The surface this binder covers is mostly helical, with one short loop at its edge, and it mixes hydrophobic patches with polar side chains and exposed backbone. It belongs to a terminase gpP N-terminus-related DNA-binding protein from an unclassified Synechococcus, possibly to just one domain of it. The binder is a 73-residue minibinder that lays two helices against this surface.

Target sequence: MTPQMRQAARLYADGYSQEKIAERLSIRQKTVSNWATQCPLWQQEVTLIQAQLFHESNARTLKLANVCIPTLGDFIADPNTPPQHRLAAIGLTLQHARHQADHALRVRQAEALEQRIAAIEALQEQQAIDIEHRPVHELASGF

Starting binder: SEEREEKAEEVERFIRRTERQIDFLRMMIRRARREAEGPDDEEAQRAVRKLRRAIRIKREILGLLRLILRLLQ

A model of the two together, with the target as the first chain:
């Protein structure tokens, strides 16, 4: 897999459209589309990046919600904001304040989940290592 | 207007990023169920419940981002 293909996978995981990825890398959009639909190695790379971002994204997602509150405040204060959107923004702001008391618990739950996934992956690696260290006669008979 | 369009594009990027993370979490749920040691695998069931909770948190953020995008037009 080329460095260009890895760079495209990172951009995809970061939410860039295939069109925007192609623009940034100076390649055809069809090339990116072919990777996404027909290249298992590229799809696997995206999956690996998503696993890495799961830890960061969970914490960043909670931080992003906190940053969005001032933007919602601006919309609530803007006299041009339609009434239904104003009520929705007020509702989300109040819901967020309630969820902030559970922030530490949600972060701990996210960390525990990531540790659980890592433990599952470590067990899968240990099973592969155990197979690799099996006596030669066992490996030969398994074929 | 130009600044507003730039903000809208960035919000759209965060929406797609969050959607793709939800798709990844759904894939991890399918993997956990497929790799479970029988229907009573308590560790797999607990992993699935925690992955579903992570999806719920990301759906809340997705709703916030979509509201912001609508307000930016």
């Amino acid at each position: 897999m080329t460095p260009q293909m890895r760079q495209a996978a990172r951009l995809y995981a970061d939410g860039y459209s295939q069109e925007k990825i192609a623009e940034r890398l100076s390649i055809r959009q069809k090339t990116v589309s072919n990777w996404a639909t027909q290249c298992p190695l590229w799809q696997q790379e995206v999956t690996l990046i998503q696993a890495q971002l799961f830890h960061e994204s969970n914490a960043r997602t909670l931080k992003l919600a906190n940053v969005c509150i001032p933007t919602l405040g601006d919309f609530i204060a803007d006299p041009n904001t339609p009434p239904q959107h104003r009520l929705a923004a007020i509702g989300l702001t109040l819901q967020h304040a309630r969820h902030q008391a559970d922030h530490a618990l949600r972060v701990r739950q996210a960390e525990a989940l990531e540790q659980r996934i890592a433990a599952i992956e470590a067990l899968q690696e240990q099973q592969a290592i155990d197979i690799e260290h099996r006596p030669v006669h066992e490996l030969a008979s398994g074929f | 207007s130009e600044e507003r369009e730039e903000k809208a594009e960035e919000v759209e990027r965060f929406i797609r990023r969050t959607e793709r993370q939800i798709d990844f979490l759904r894939m991890m749920i399918r993997r956990a169920r497929r790799e479970a040691e029988g229907p009573d695998d308590e560790e797999a069931q607990r992993a699935v419940r925690k992955l579903r909770r992570a999806i719920r948190i990301k759906r809340e953020i997705l709703g916030l981002l979509r509201l912001i995008l609508r307000l930016l037009q």

All structures here are computed rather than measured, as is every verdict on whether a substitution strengthens, weakens or maintains binding. Each variant is built on, and compared with, the current lead, which is the best design so far.

## Variant 1: V11T/L51F

Predicted binding is improved. Binder position 11, in the first helix, has no steady target contact with either side chain. In the second helix, L51 has none either, but F51 reaches the target's F54 and F143. Binder K50 also settles against target F54, and binder I61 against target L64. The new aromatic packing is the likelier cause, though the substitutions come together. Both are carried forward in the new lead.

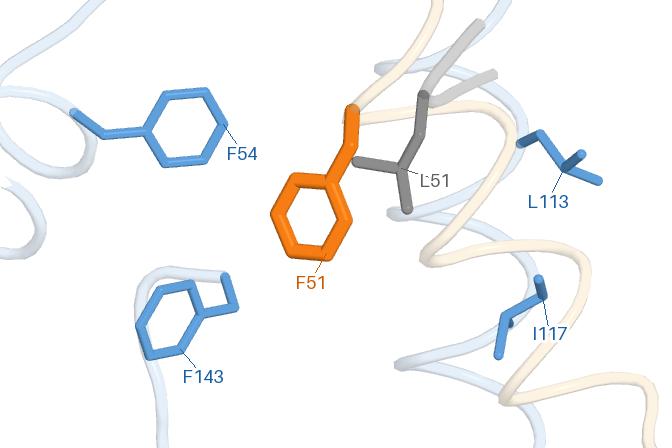
L51F near target F54, L113, I117 and F143, with the old side chain gray, the new one orange and the target's residues blue. Only one of the repeated predictions is pictured each time, with dashes for its possible hydrogen bonds; the description keeps to bonds found in a majority of the models.

## Variant 2: R13I/A54L

This variant is predicted to bind much worse. Binder R13 lies against the target's loop residues G15 and Y16 and hydrogen-bonds to the backbone of D14. Isoleucine keeps the packing but has no side-chain donor for that bond. In the second helix, leucine at 54 touches target F54 just as alanine does, while binder K50 loses its contact there. Either substitution could be responsible.

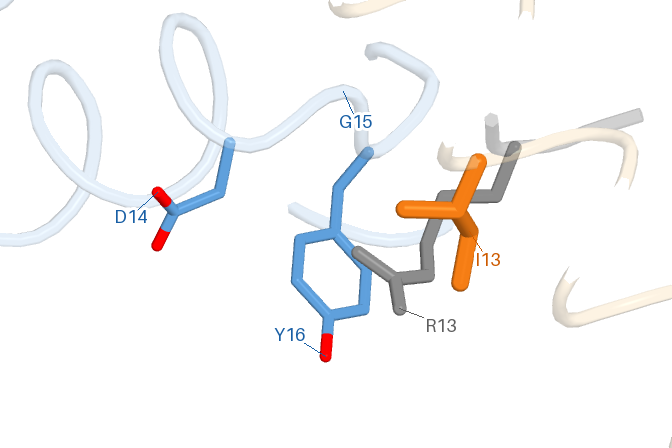
R13I beside target D14, G15 and Y16.

## Variant 3: A54L

On its own, A54L gives a poorer predicted binder. Both side chains rest on target F54, so the contacts do not explain the loss, though the spot may be too tight for leucine. The drop is smaller than in variant 2, suggesting that R13I carries a cost of its own.

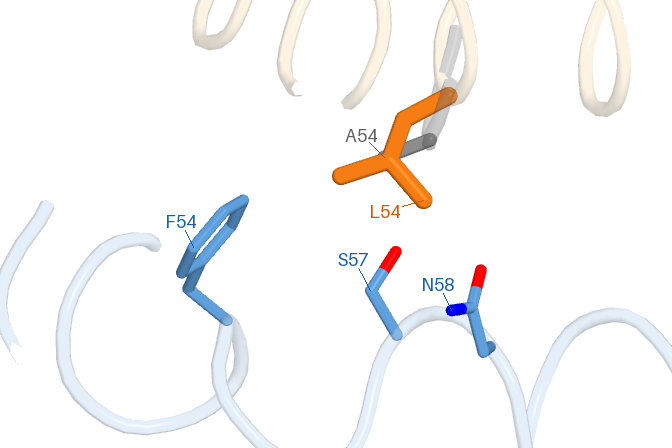
A54L with target F54, S57 and N58.

## Variant 4: I57S/I61L

Predicted binding is essentially unchanged. Binder position 57 only grazes target T61, whether as isoleucine or serine. Leucine at binder 61 meets the same target residues as isoleucine: T61, L64 and A65. The substitutions may both be neutral, or they may cancel. Neither is kept.

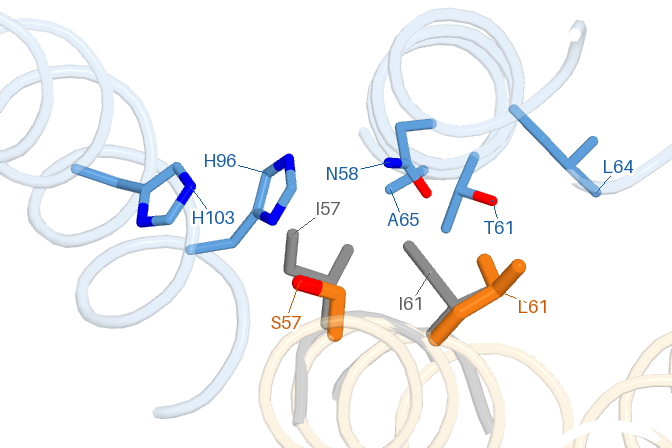
I57S and I61L among target N58, T61, L64, A65, H96 and H103.

## Variant 5: I61W

Tryptophan leaves predicted binding about where it is. The large ring keeps the contacts with target L64 and A65, gives up T61 and extends to C68 and H96. The site evidently has room for a bulky hydrophobic group, but the longer reach brings no net gain, and the lead stays.

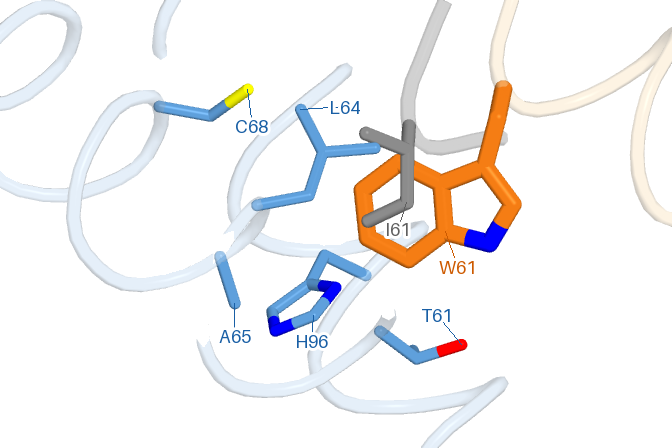
I61W with target T61, L64, A65, C68 and H96.

## Variant 6: R46A/F51L

Predicted binding is reduced. Binder position 46 has no steady target contact before or after. Back at leucine, position 51 still touches target F54 but loses F143, and the binder's K50 and A54 both come away from target F54. With variant 1, this suggests that the ring at 51 helps organize the patch, although R46A may contribute to the loss.

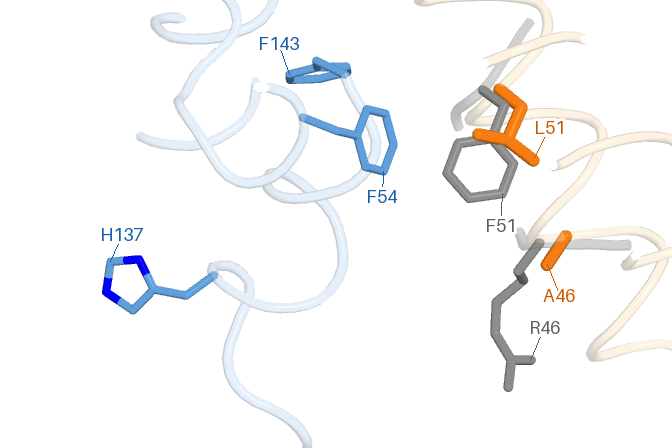
F51L and R46A, shown with target F54, H137 and F143.

## Variant 7: F24A/E60Q

This is a far poorer predicted binder, and the complex can no longer be modelled with confidence. In the lead, binder F24 spreads over target T47, Q50 and A51, while binder E60 hydrogen-bonds to target H99. Alanine removes the ring and glutamine removes the charge, altering one contact point on each binder helix. Without a reliable structure, the loss cannot be divided between them.

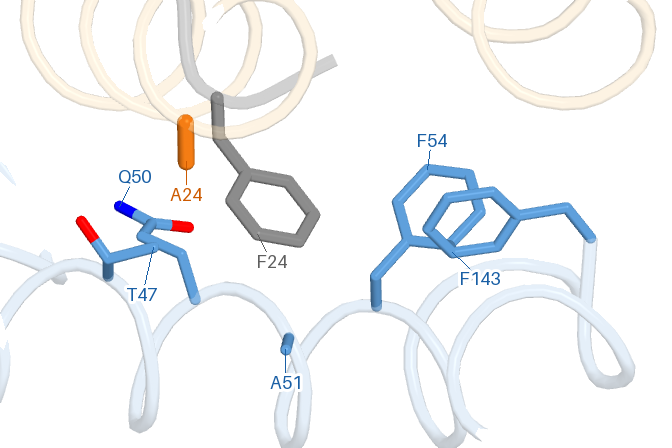
The site of F24A, with target T47, Q50, A51, F54 and F143.

## Variant 8: R16Q/R56W

Predicted binding falls sharply. Binder R16 hydrogen-bonds to the backbone of target G15 and lies along G15 and S17. The shorter glutamine keeps only the packing on G15. Tryptophan at binder 56 finds target H99, where arginine has no steady contact, but the pair still fares badly. The weakened hold on the loop is a plausible cause, though the tryptophan could also be unfavorable.

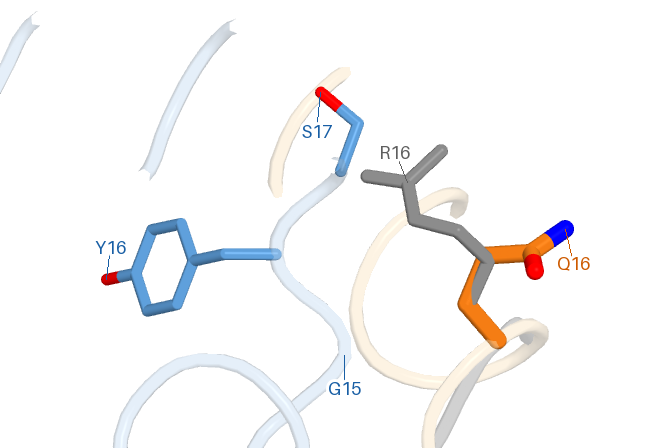
R16Q beside target G15, Y16 and S17.

## Variant 9: R20Q/E43D

The pair is predicted to bind much worse. Binder R20 hydrogen-bonds to the backbones of target Y12 and Y16 and to the Y12 side chain. Glutamine retains the Y12 backbone bond and packing, but loses the other bonds and the contact with target G15. Binder position 43 makes no steady contact in either form, so R20Q is the main suspect. Arginine's long reach and multiple donors let it bridge acceptors that glutamine probably cannot span.

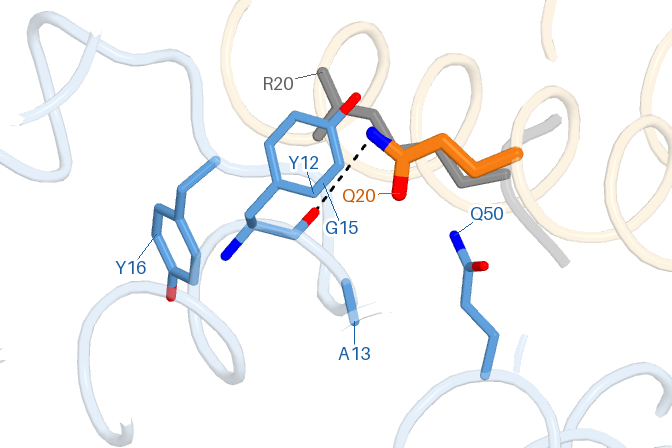
R20Q with target Y12, A13, G15, Y16 and Q50.

## Variant 10: R16M/I68Y

Here predicted binding is reduced. Methionine at binder 16, like glutamine earlier, loses the bond to the target's G15 backbone and the contact with S17. Binder I68 sits against target C68, T71 and L72, whereas tyrosine misses L72. The binder also shifts on the target, perhaps to accommodate the ring. Both substitutions give something up, and their effects cannot be separated.

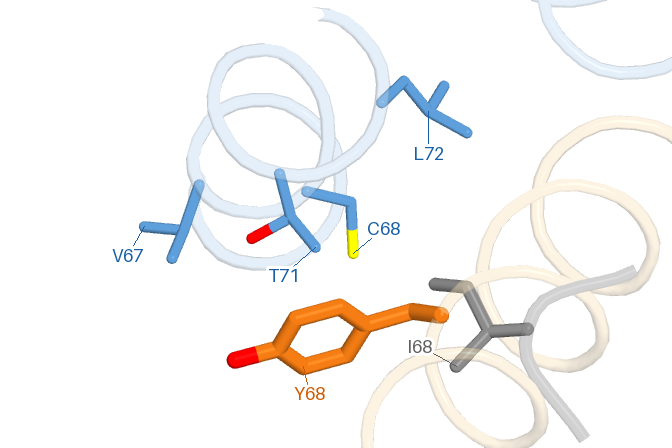
I68Y with target V67, C68, T71 and L72.

## Variant 11: I61L

I61L makes a better predicted binder and is carried into the new lead. Leucine touches the same target residues, T61, L64 and A65, but binder K58 gains a hydrogen bond to target S57, and binder L64 reaches target C68. Leucine branches farther from the backbone than isoleucine and may let the helix seat better. In hindsight, I57S seems to mask this benefit in variant 4.

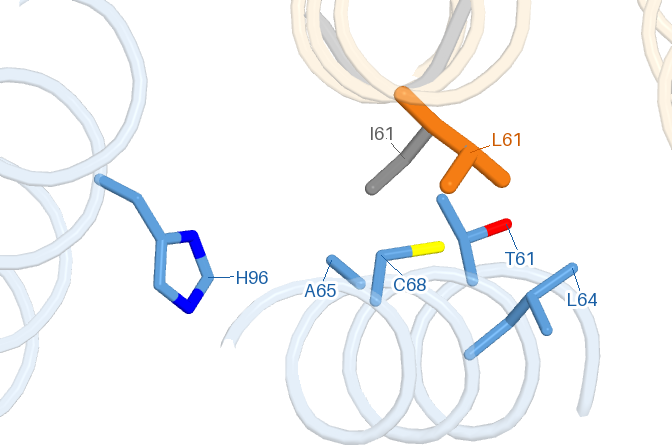
I61L with target T61, L64, A65, C68 and H96.

## Variant 12: E60K

With this charge reversed, the binder is predicted to bind worse. Glutamate at 60 rests against target H99 and hydrogen-bonds to it, while lysine loses both interactions and merely brushes target Q95. A carboxylate can accept a hydrogen bond from histidine and lysine cannot, which probably accounts for the loss.

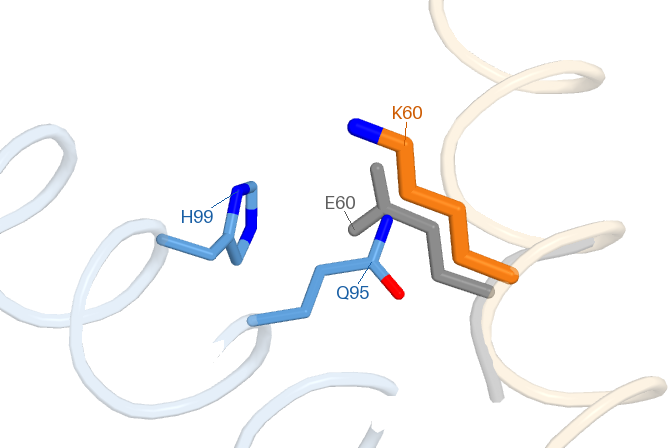
E60K near target Q95 and H99.

## Variant 13: R13Q/L67A

Predicted binding goes down. Glutamine at binder 13 preserves the bond to the target's D14 backbone and the packing on G15 and Y16, though it lacks arginine's charge. Binder L67 covers target A88, A89 and L92, but alanine reaches only L92. The binder shifts, and its K58 loses the bond to target S57. The contacts point toward L67A, without clearing R13Q.

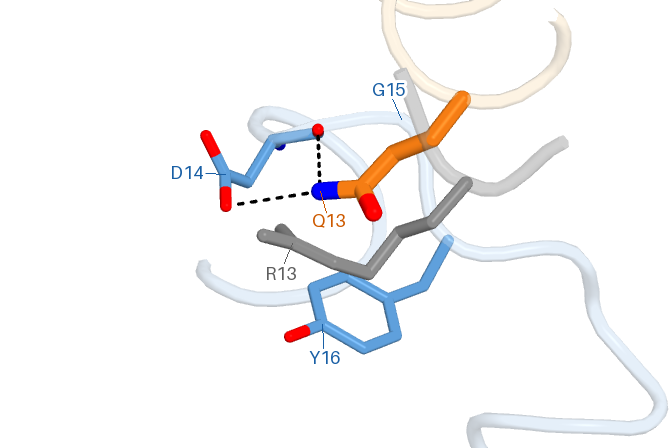
R13Q beside target D14, G15 and Y16.

## Variant 14: L67R

Arginine at 67 yields a poorer predicted binder. It keeps target L92 and adds a hydrogen bond to Q95, but abandons A88 and A89. Binder K58 again loses its bond to target S57, and binder L61 parts from target L64. Since alanine leaves the same two residues uncovered, this patch appears to favor a hydrophobic side chain large enough to fill it.

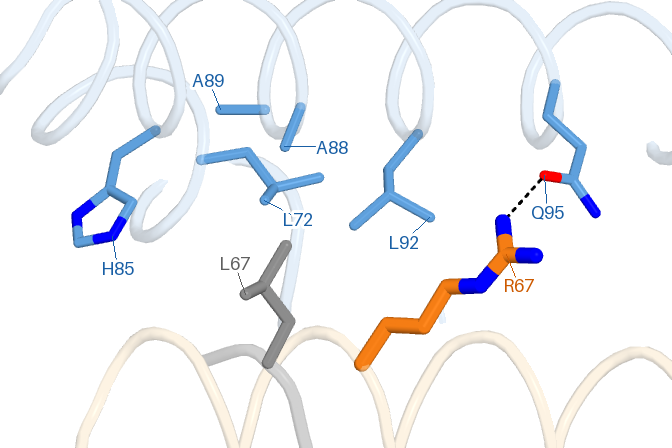
L67R with target L72, H85, A88, A89, L92 and Q95.

## Variant 15: A54S/I57N

This variant is predicted to bind better, and both substitutions join the lead. Binder A54 only skims target F54 and N58, whereas serine hydrogen-bonds to N58. Asparagine at binder 57 loosens isoleucine's contact with target T61, and binder K58 gains a bond to the target's S57 backbone. Serine adds a polar partner with little bulk, at a position where leucine does poorly. That is a reasonable explanation, but neither substitution is tested alone.

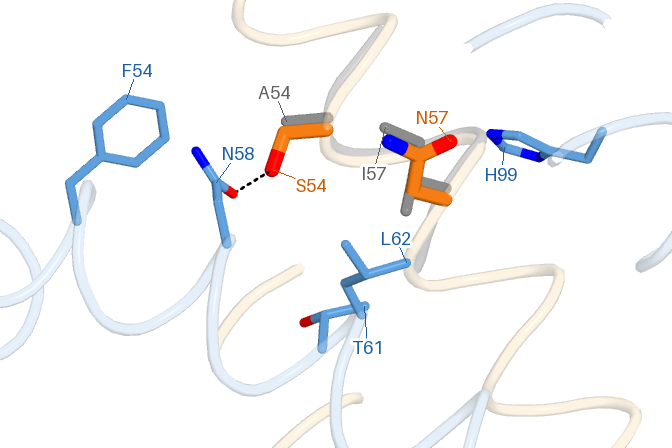
A54S and I57N with target F54, N58, T61, L62 and H99.

## Variant 16: I68L/L72K

Predicted binding is greatly reduced. Leucine at binder 68 keeps target C68, T71 and L72 and adds F75. Binder L72 packs against that same F75, but lysine hardly touches it. Farther away, binder K58 loses its bond to the target's S57 backbone. Placing a charge at a hydrophobic contact is the more obvious problem, though I68L may also alter the fit.

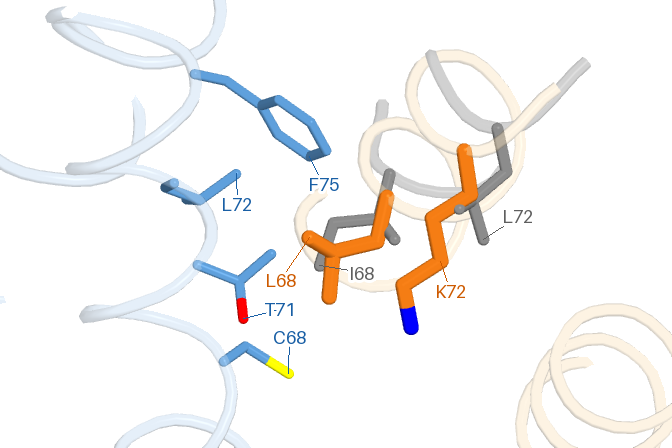
I68L and L72K with target C68, T71, L72 and F75.

## Variant 17: R70L

Predicted binding holds roughly steady. Arginine and leucine at binder 70 both lean on target H85, although binder L67 loses its own contact with that histidine. The charge seems dispensable here, and the lead is retained.

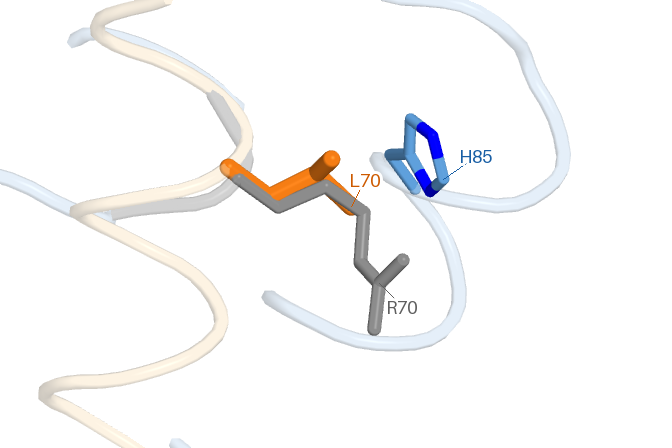
R70L beside target H85.

## Variant 18: R17M/L61I

The result is a much poorer predicted binder. Binder R17 forms a salt bridge with target D14, although it also lies near the like-charged target R60. Methionine removes both the attraction and the possible repulsion, keeping only the packing on D14. Isoleucine at binder 61 now touches just target T61, and the bond from binder S54 to target N58 disappears. Variant 11 suggests that the reversion costs something, and the lost salt bridge may add to it.

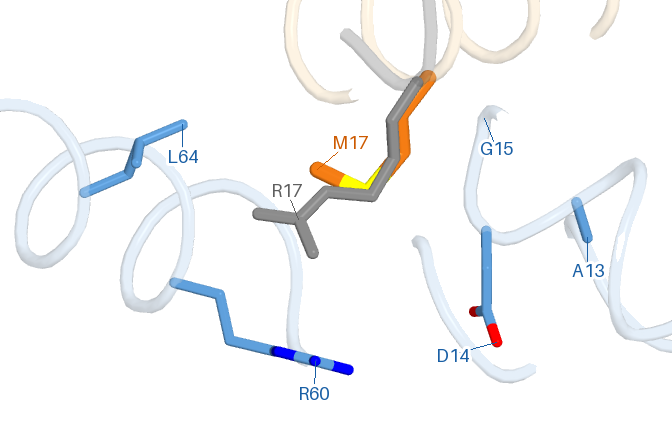
R17M with target A13, D14, G15, R60 and L64.

## Variant 19: L64S/I68S

Predicted binding drops steeply. Binder L64 nestles among target A65, C68, I69 and L92, and binder I68 against C68, T71 and L72. The two serines scarcely reach these surfaces. The binder shifts, and its S54 and K58 lose their bonds to target N58 and S57. Together, these hydrophobic side chains appear to hold the second helix in place.

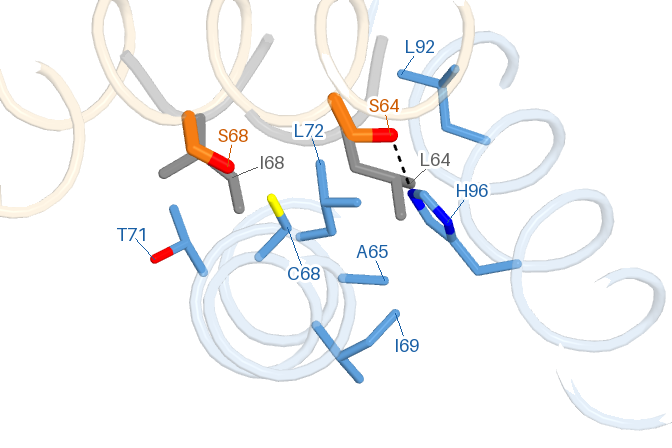
L64S and I68S with target A65, C68, I69, T71, L72, L92 and H96.

## The final design

The best design is variant 15, which carries V11T/L51F/A54S/I57N/I61L. It is predicted to bind far better than the starting binder, with a confidently modelled interface.

Final binder: SEEREEKAEETERFIRRTERQIDFLRMMIRRARREAEGPDDEEAQRAVRKFRRSIRNKRELLGLLRLILRLLQ

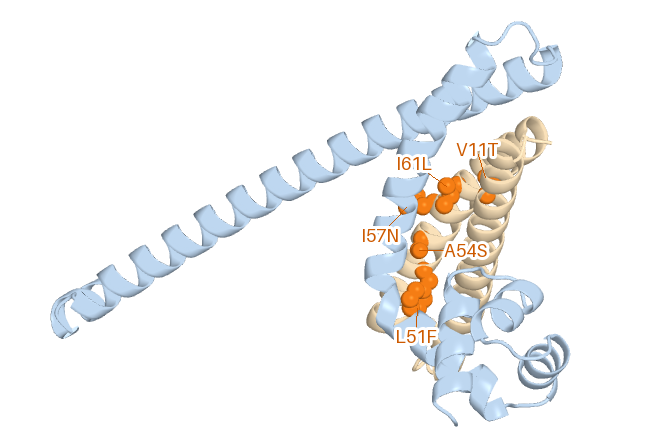
The final complex, with the target pale blue, the binder pale orange and the side chains that differ from the start as orange spheres.

## What this target wants

Along the binder's first helix, the predictions favor arginines at 13, 16, 17 and 20. They supply hydrogen bonds to the backbone in and around the target's loop, and salt bridges to target D14. Binder F24 covers target T47, Q50 and A51. Each of these is changed only alongside another substitution, so their individual weights are uncertain.

Along the second helix, the predictions favor an aromatic ring at binder 51 against target F54, a small side chain at 54, such as serine bonding to target N58, and glutamate at 60 facing target H99. Binder K58 bonds to target S57 and T61, though it is never varied. Then comes a hydrophobic stripe: leucine rather than isoleucine at binder 61, followed by L64, L67, I68 and the untested L71, ending at L72 on target F75. Binder position 70 accepts either arginine or leucine.

The changes to avoid, on these predictions, are replacing the loop-facing arginines, putting leucine's bulk at 54, reversing the charge at 60, and introducing small or charged side chains into the hydrophobic stripe.